# Editing a nanobody against 5-formyltetrahydrofolate cyclo-ligase

The binder covers a lysine-rich helical surface near the N-terminus of its target, along with neighbouring loops. That target is 5-formyltetrahydrofolate cyclo-ligase from Halanaerobiaceae, possibly a single domain of it. Every structure and binding effect described here is a computational prediction, not a measurement.

Target sequence: MIDKKKLREKYLAKRSSLTAGQVKKASDKIAAKFLDIVDRIAAERIMLYYSFRNEVITHDIIDKLLVQNKEVFLPYTVVAEKELQISRINDIKEDLIEGVYGVMEPRKKENQSIKDLDIVVVPGMVFTKKGYRLGYGGGYYDRFLSRLSEITRTIGFVFDSFLLNELTLEEHDLPVEMIITEKNIIDFRGDDY

Starting nanobody: EVQLVESGGGLVQPGGSLRLSCAASGRTSSITAMGWFRQAPGQEREFVALILLKEDFEDYSDSAKGRFTISRDNAKNTVYLQMNSLKPEDTGVYFCAAFELGKYGKSYWGQGTQVTVSS

In silico complex, binder last:
């Protein structure tokens, strides 16, 4: 089995090679599937990452959720606490600020409660077909996932060609409950729809 | 600021061989991986081969596996793609790419070299 460092380098290179058009086309399909799920489960309180570079794009999803009067929360990193915290946003233009390397984050860092989130969307470079992910390291999302209430739906966005059969798991690795690619939805909880 | 210059493309008959070269220049110390990608007319750009520059690791697409070999000469900042048993389906523009590690790393691309496989 390839070690995680080599795998991370391989998939960073492959993702960096995608054109803007490829990313947009696939992201639009993922967004459509996701928004249908939000409607079907009547989700109201939704946490999403704000996409950066060739990640699955979330910008239009966030805009549409705000137009629908959903409560939208974005994460920010608190290095001192080694954790992700969330803040509610109401307006992308007014409520986001550019941070390190052009990554957008909430202007106000209010550390709002995570206990009643309906959906948490988790980014990943790669996901397995069992819901585990390979990220950039640091374990921030694994720790965040461990704090969520049992009722919160966790969903990973990933391009289909970045969906793997397996990864080496570590003690604190936690899977998401659903994966959405441009081609498929894989639901590990099964019955809740 | 990395510049990539490909060479070695051309016209070849089915079953033939070509060797592509990609010379990297500029601020290459941050480059940790290089690879080859190709684009046929009317198709999306697709992965062919990748090599890590500081580790013993190579990867190939399914269509390249067994026929193509990627290699490197670190002293010359050059990677090569040996293409054997070429098929008409291998026709396209072959781009060299170089990658920096990390979430915030950049990618650099060459201008491409044409490979045409036809009888």
């Amino acid at each position: 089995m390839i070690d995680k460092k080599k795998l991370r380098e391989k998939y960073l290179a492959k993702r960096s090679s995608l054109t803007a058009g490829q990313v947009k086309k696939a992201s639009d399909k993922i967004a459509a599937k996701f928004l249908d799920i939000v409607d079907r489960i009547a989700a109201e309180r939704i946490m999403l990452y704000y996409s950066f570079r060739n990640e699955v794009i979330t910008h239009d999803i966030i805009d549409k959720l705000l137009v629908q009067n959903k409560e939208v929360f974005l994460p920010y990193t608190v290095v001192a606490e080694k954790e992700l915290q969330i803040s509610r946003i109401n307006d992308i233009k007014e409520d986001l600020i550019e941070g390190v390397y052009g990554v957008m984050e909430p202007r106000k860092k209010e550390n709002q409660s995570i206990k009643d989130l309906d959906i948490v969307v988790v980014p990943g470079m790669v996901f397995t077909k069992k819901g585990y992910r390979l990220g950039y390291g640091g374990g921030y999302y694994d720790r965040f996932l461990s704090r969520l209430s049992e009722i919160t739906r966790t969903i990973g966005f990933v391009f289909d060609s970045f969906l793997l059969n397996e990864l080496t798991l570590e003690e604190h690795d936690l899977p998401v409950e659903m994966i959405i690619t441009e081609k498929n939805i894989i639901d590990f909880r099964g019955d809740d729809y | 600021e990395v510049q990539l210059v490909e060479s070695g493309g051309g016209l070849v008959q089915p079953g033939g061989s070509l060797r592509l070269s990609c010379a990297a220049s500029g601020r290459t110390s941050s480059i940790t991986a290089m690879g080859w990608f190709r684009q046929a007319p009317g198709q999306e750009r697709e992965f062919v081969a990748l090599i890590l520059l500081k580790e013993d690791f190579e990867d190939y697409s399914d269509s390249a596996k067994g026929r193509f070999t990627i290699s490197r000469d670190n002293a010359k900042n050059t990677v090569y793609l040996q293409m054997n048993s070429l098929k008409p389906e291998d026709t396209g523009v072959y781009f060299c790419a170089a990658f920096e590690l990390g979430k915030y790393g950049k990618s650099y691309w060459g201008q491409g070299t044409q490979v045409t496989v036809s009888s």

Residues are numbered sequentially along each chain, not by an antibody scheme. All edits are in the binder, and each design is made from and compared with the current lead, initially the starting nanobody.

## Design 1: D59E and Y104E

Problem: Binder Asp59, in CDR2, forms salt bridges with target Lys10 and Lys14. Binder Tyr104, in CDR3, lies against target Phe52, Tyr101 and Val103. Do D59E and Y104E compromise recognition?

Solution: Yes, predicted recognition is severely compromised, and no reliable pose emerges. A longer acid may misalign the salt bridges, or a charge may suit the hydrophobic patch poorly.

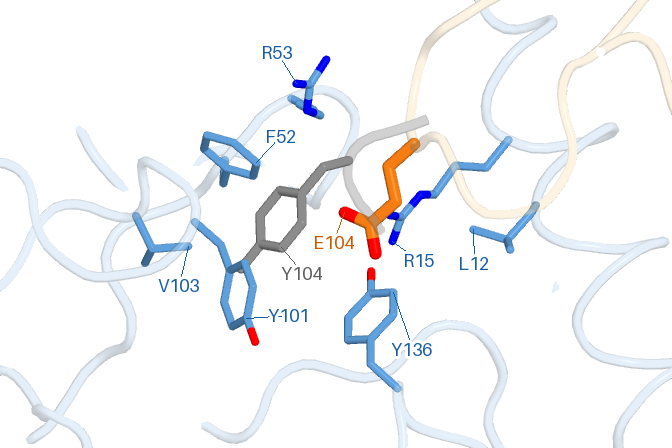
Y104E near target Phe52, Tyr101 and Val103, with the old side chain gray, the new one orange and target residues blue. Dashes in these pictures mark polar contacts in a single prediction; some don't hold up in repeat predictions, and the text doesn't count them.

## Design 2: L52A and Y104H

Problem: Binder Leu52, in CDR2, rests on target Lys6 and Glu9, while binder Tyr104 covers its hydrophobic patch. Are L52A and Y104H likely to make the binder stickier?

Solution: No, it is predicted to be far less sticky, with no dependable pose. Both edits remove nonpolar surface, but their effects cannot be separated.

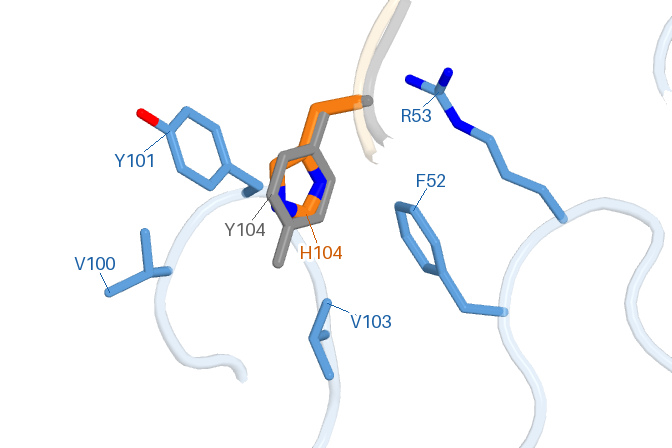
Y104H beside target Phe52, Arg53 and Tyr101.

## Design 3: G102D and S107F

Problem: In CDR3, binder Gly102 grazes target Leu12 and binder Ser107 grazes target Ser16. State how G102D and S107F alter the interaction.

Solution: The predicted interaction is greatly diminished, and the binder's placement becomes uncertain. Larger side chains may crowd the helix, or the loop may need glycine's flexibility.

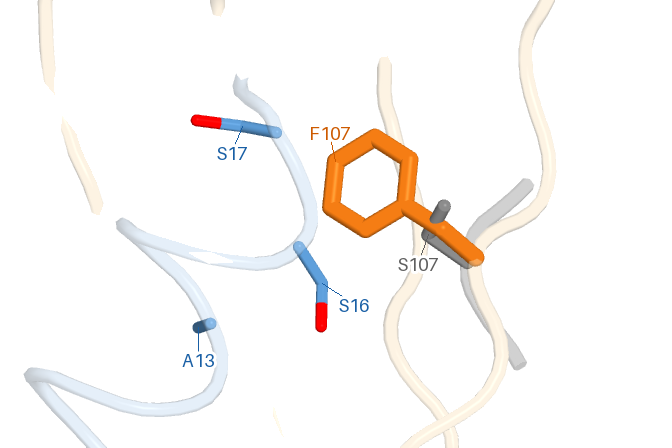
S107F near target Ala13, Ser16 and Ser17.

## Design 4: Y104S

Problem: Besides its ring contacts, binder Tyr104 makes a backbone hydrogen bond to target Arg53. Does Y104S render the binder less effective?

Solution: No, it is predicted to be about equally effective, and the lead stays. Ser104 loses the ring's packing but keeps the backbone bond, while binder Lys103 shifts onto target Arg53 and Tyr101. The ring appears dispensable, perhaps because its neighbour compensates.

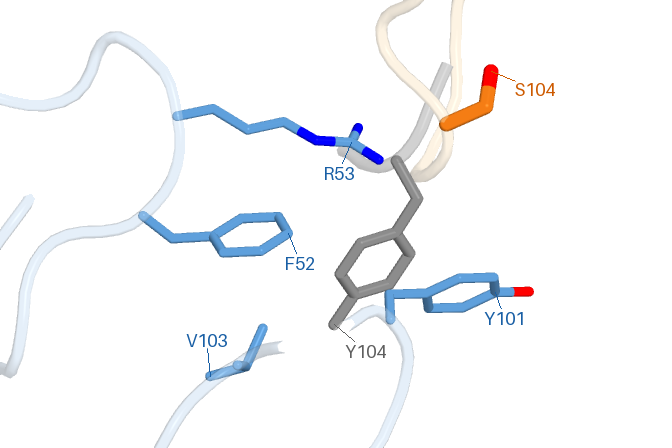
Y104S with target Phe52, Arg53, Tyr101 and Val103.

## Design 5: L50Q

Problem: Binder Leu50, in CDR2, sits against target Lys10 and Ala13. Would L50Q be considered affinity-maturing?

Solution: No, it sharply erodes predicted affinity and leaves no trustworthy pose. Alanine's methyl group and lysine's hydrocarbon stem probably suit leucine better than a polar amide.

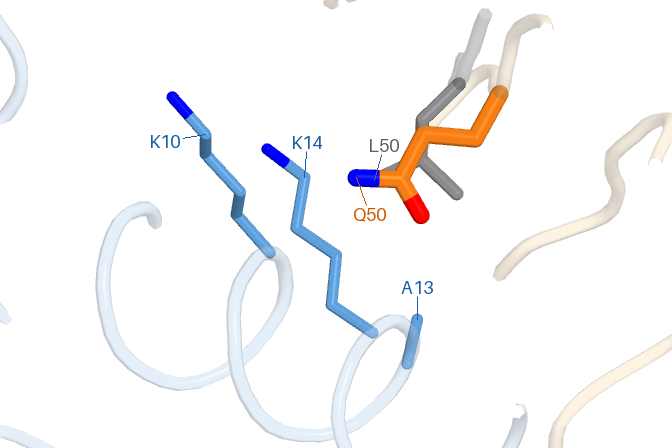
L50Q facing target Lys10, Ala13 and Lys14.

## Design 6: L52H

Problem: Binder Leu52 spans target Lys6 and Glu9. Does L52H compromise recognition?

Solution: Yes, predicted recognition is compromised. His52 keeps Glu9 but loses Lys6, and binder Leu50 and Phe57 slip off target Ala13 and Lys10, respectively. A flat, polar ring seems to fit less well than branched leucine.

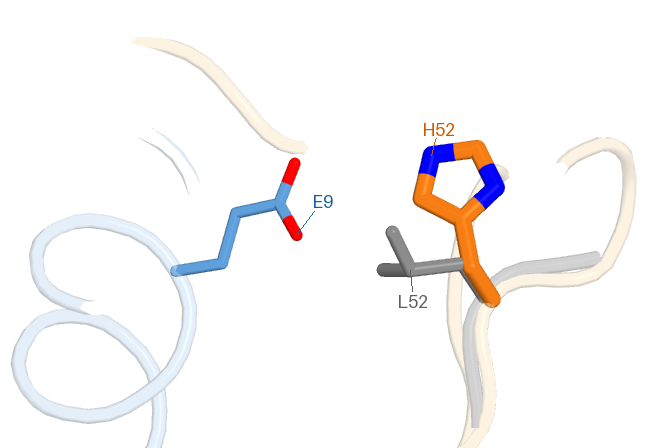
L52H beside target Glu9, with the old binder laid onto the new pose.

## Design 7: L50Y, F57I and F99Q

Problem: Binder Leu50 meets target Lys10 and Ala13; binder Phe57, in CDR2, meets target Ile2, Lys6 and Lys10; and binder Phe99, in CDR3, meets target Ala13 and Ser16. Are L50Y, F57I and F99Q likely to make the binder stickier?

Solution: No, it is predicted to be much less sticky, without a settled pose. Reshaping so much of the hydrophobic face probably spoils its fit, though no single edit can be blamed.

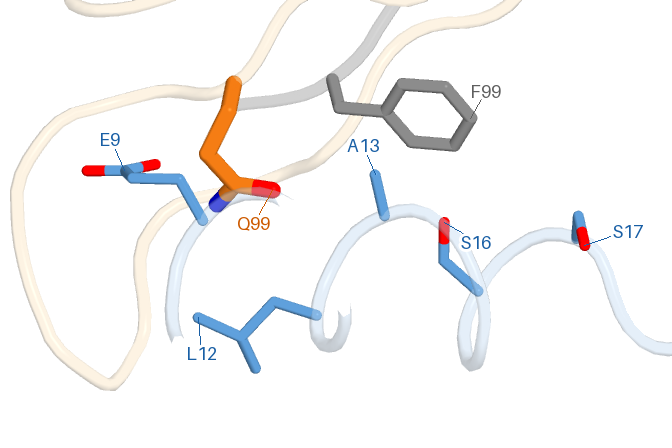
F99Q near target Leu12, Ala13 and Ser16.

## Design 8: L52Q, D59E and Y104R

Problem: Binder Leu52 touches target Lys6 and Glu9, binder Asp59 pairs with target Lys10 and Lys14, and binder Tyr104 lies by target Arg53. State how L52Q, D59E and Y104R alter the interaction.

Solution: The predicted interaction is strongly diminished, and no convincing complex forms. Lost leucine packing, displaced salt bridges or repulsion between arginines could each contribute.

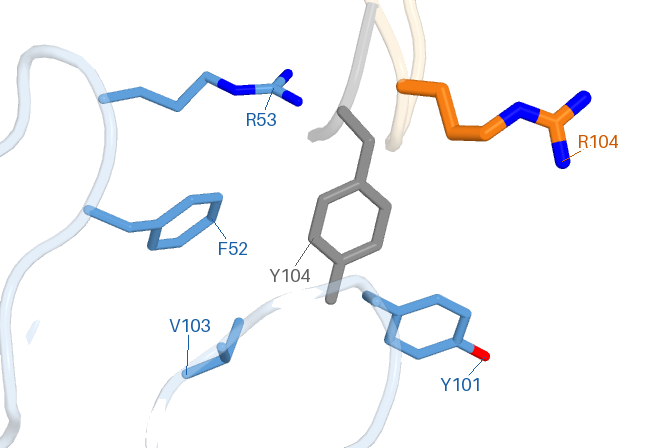
Y104R near target Phe52, Arg53 and Tyr101.

## Design 9: A33V

Problem: Binder Ala33, in CDR1, has no consistent contact with the target. Does A33V render the binder less effective?

Solution: No, it is predicted to be more effective and becomes the current lead. Val33 reaches target Glu9 and Ala13, while binder Leu50 moves from target Ala13 to Lys14. The added methyl groups probably fill a gap against the helix.

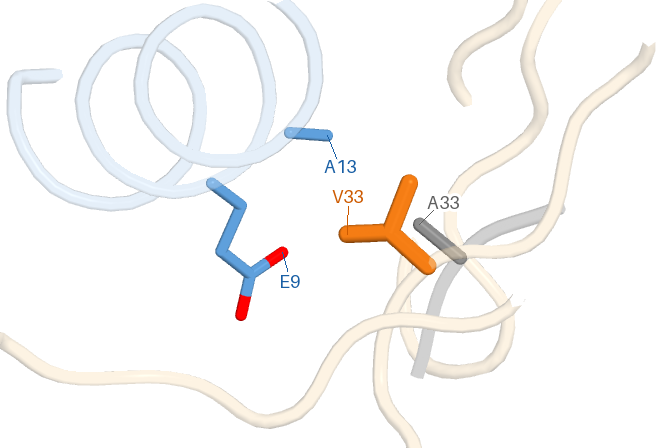
A33V facing target Glu9 and Ala13.

## Design 10: K103P, G105Q and S107T

Problem: In CDR3, binder Lys103 lies on target Phe52 and Tyr136, binder Gly105 bonds through its backbone to target Arg53, and binder Ser107 brushes target Ser16. Would K103P, G105Q and S107T be considered affinity-maturing?

Solution: Yes, together they mature predicted affinity, and all enter the current lead. Pro103 rests on target Tyr101 and makes a backbone hydrogen bond to Arg53, which Gln105 also contacts. Thr107 hydrogen-bonds to the backbone of target Ser16. Proline may stiffen the loop in a useful shape, but the credit cannot be divided.

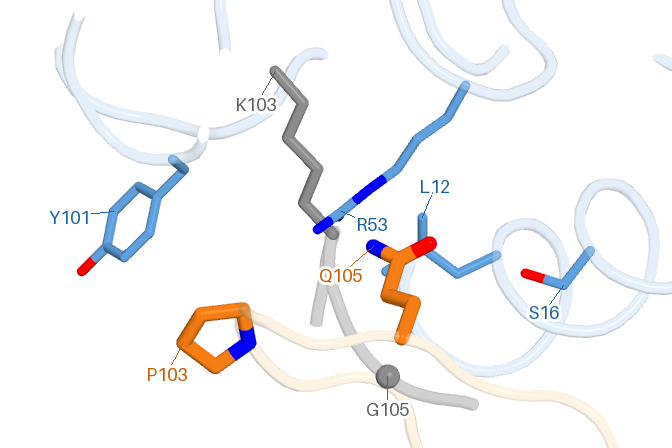
K103P and G105Q near target Arg53 and Tyr101, with the old binder laid onto the new pose.

## Design 11: T107S

Problem: Binder Thr107 hydrogen-bonds to the backbone of target Ser16. Does the reversion T107S compromise recognition?

Solution: No, predicted recognition is essentially unaffected, and the lead keeps threonine. Ser107 gives up that bond, suggesting that the previous gain comes mainly from K103P, G105Q or both.

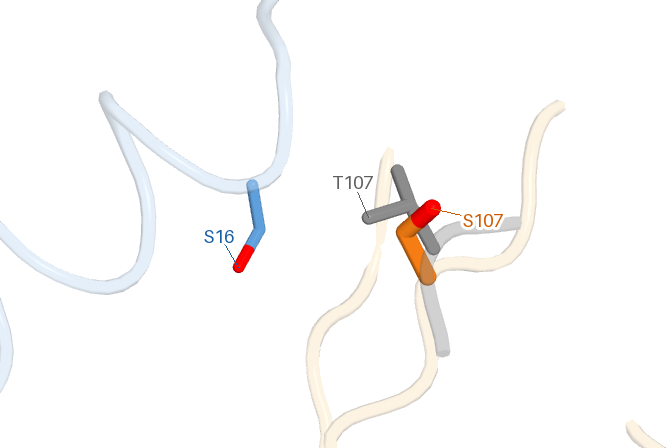
T107S beside target Ser16.

## Design 12: T32D and E55Y

Problem: Binder Thr32, in CDR1, skims target Glu9. Binder Glu55, in CDR2, forms a salt bridge with target Lys5 and leans on Lys6. Are T32D and E55Y likely to make the binder stickier?

Solution: Yes, it is predicted to be stickier, and both edits join the current lead. Asp32 still only skims Glu9, while Tyr55 lies on Lys6 without the salt bridge. Target Lys10 trades binder Leu50 and Phe57 for Leu52. A ring along a lysine stem could explain the gain, but neither edit is tested alone.

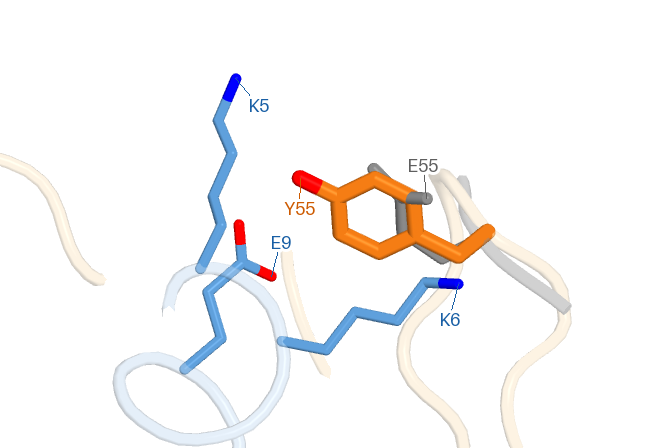
E55Y near target Lys5, Lys6 and Glu9.

## Design 13: D59V and P103I

Problem: Binder Asp59 pairs with target Lys10 and Lys14, and binder Pro103 contacts target Arg53 and Tyr101. State how D59V and P103I alter the interaction.

Solution: The predicted interaction is heavily diminished, with no credible pose. Valine cannot form salt bridges, and isoleucine lacks proline's backbone restraint; either might matter.

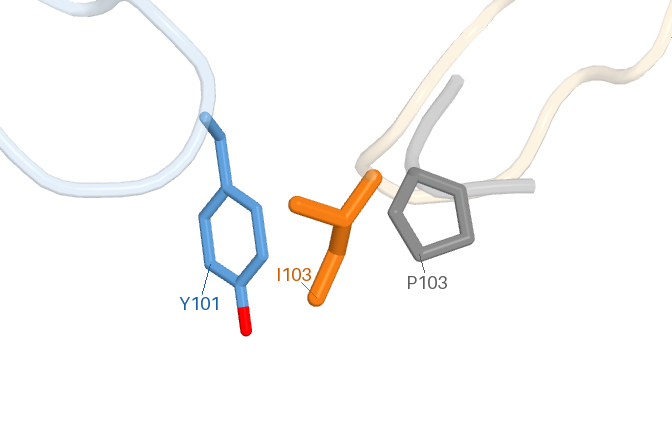
P103I beside target Tyr101.

## Design 14: L50N, F57A and Y104M

Problem: Binder Leu50 touches target Lys14, binder Phe57 covers target Ile2 and Lys6, and binder Tyr104 touches target Tyr101. Do L50N, F57A and Y104M render the binder less effective?

Solution: Yes, it is predicted to be far less effective. Met104 keeps Tyr101, but Asn50 only grazes target Lys10 and Ala57 has no lasting contact. Lost CDR2 packing is the likelier cause.

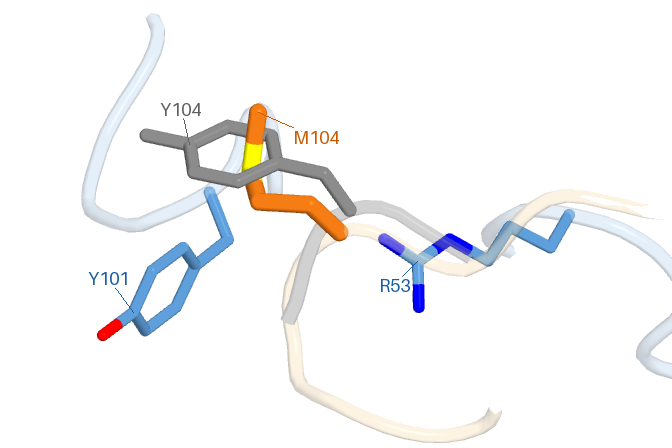
Y104M near target Arg53 and Tyr101.

## Design 15: F99Y

Problem: Binder Phe99 lies across target Ala13, Ser16 and Ser17. Would F99Y be considered affinity-maturing?

Solution: No, it erodes predicted affinity. Tyr99 hydrogen-bonds to Ser17 and keeps Ala13 and Ser16, while binder Leu52 loses target Lys10. The new bond may not repay the cost of taking a polar group out of water.

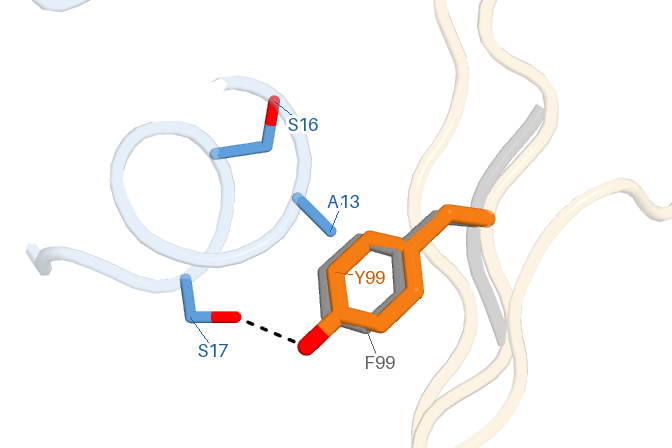
F99Y facing target Ala13, Ser16 and Ser17.

## Design 16: L52F, D59N and Y104I

Problem: Binder Leu52 contacts target Lys6, Glu9 and Lys10, binder Asp59 bridges target Lys10 and Lys14, and binder Tyr104 meets target Tyr101. Do L52F, D59N and Y104I compromise recognition?

Solution: Yes, predicted recognition is badly compromised, and the pose is unresolved. Asparagine keeps aspartate's size but lacks its charge, and phenylalanine may crowd the helix. Neither effect is isolated.

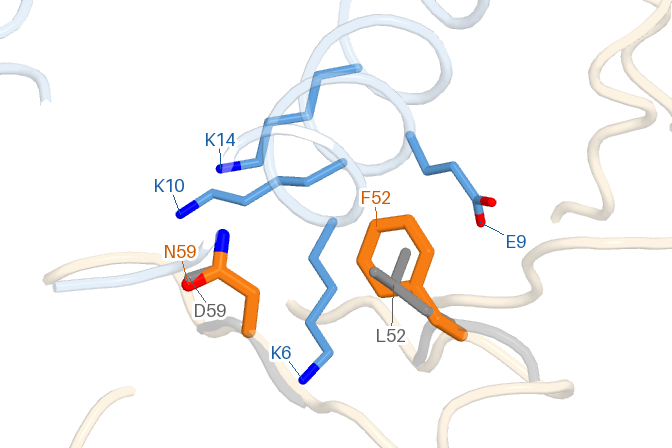
L52F and D59N near target Lys6, Glu9, Lys10 and Lys14, with the variant laid onto the earlier design's pose.

## Design 17: D59E and F99H

Problem: Binder Asp59 reaches both target Lys10 and Lys14, and binder Phe99 covers target Ala13, Ser16 and Ser17. Are D59E and F99H likely to make the binder stickier?

Solution: No, it is predicted to be far less sticky. Glu59 retains Lys10 but loses Lys14, and His99 hydrogen-bonds to Ser17 but leaves Ser16. Both the acid's length and the ring's polarity may contribute.

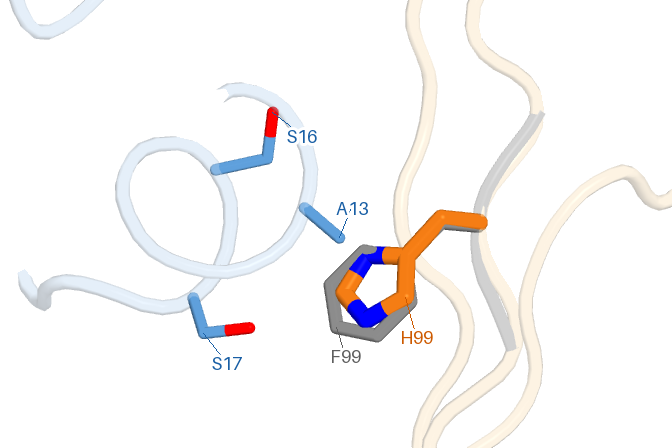
F99H facing target Ala13, Ser16 and Ser17.

## Design 18: L50N, Y55H and Q105E

Problem: Binder Leu50 rests on target Lys14 and binder Tyr55 on target Lys6. Binder Gln105 touches target Leu12 and hydrogen-bonds to Arg53. State how L50N, Y55H and Q105E alter the interaction.

Solution: The predicted interaction is greatly diminished. His55 gains a hydrogen bond to target Glu9 and Glu105 a salt bridge with Arg53, but Asn50 makes only glancing contact. As with L50Q, losing leucine may be costly, although the other edits could share the blame.

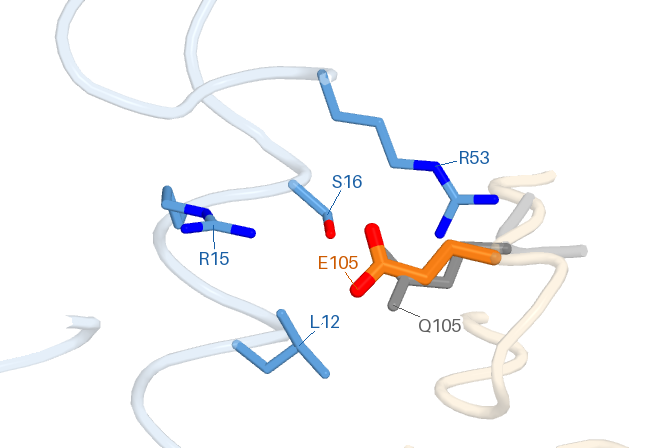
Q105E near target Leu12 and Arg53.

## The final design

Design 12 is the overall best, carrying T32D, A33V, E55Y, K103P, G105Q and S107T. It is predicted to bind far better than the starting nanobody, with a confidently modelled interface.

Final sequence: EVQLVESGGGLVQPGGSLRLSCAASGRTSSIDVMGWFRQAPGQEREFVALILLKYDFEDYSDSAKGRFTISRDNAKNTVYLQMNSLKPEDTGVYFCAAFELGPYQKTYWGQGTQVTVSS

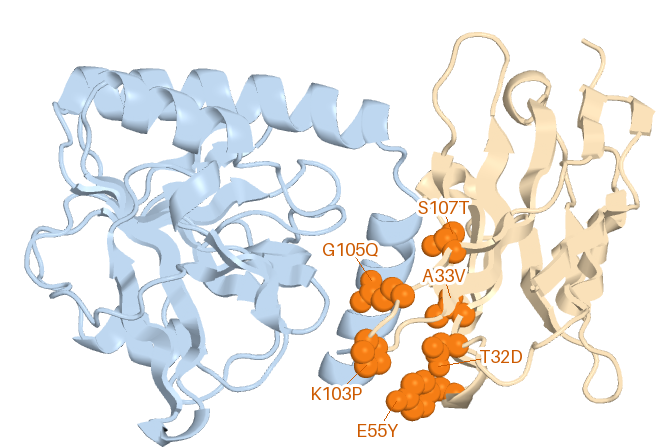
The whole final complex, with the target pale blue, the binder pale orange and side chains that differ from the start as orange spheres.

## What this target wants

The predictions favor a snug, nonpolar face against the lysine-rich helix. Binder Val33 meets target Ala13, binder Leu50 and Leu52 lie along lysine stems, and binder Phe99 covers target Ala13, Ser16 and Ser17. Binder Tyr55 and Phe57 cover target Lys6, though their separate contributions are untested.

They also favor a short acid at binder position 59, between target Lys10 and Lys14. Every design replacing that aspartate fares far worse, although each carries other edits.

In CDR3, binder Pro103 and Gln105 are favored together against target Arg53 and Tyr101. Positions 104 and 107 each tolerate serine. The unedited framework completes the interface on target Lys14, Ser17 and Gln22.

The predictions argue against polar replacements at binder positions 50, 52 and 99, and against trading close packing for an extra hydrogen bond or salt bridge.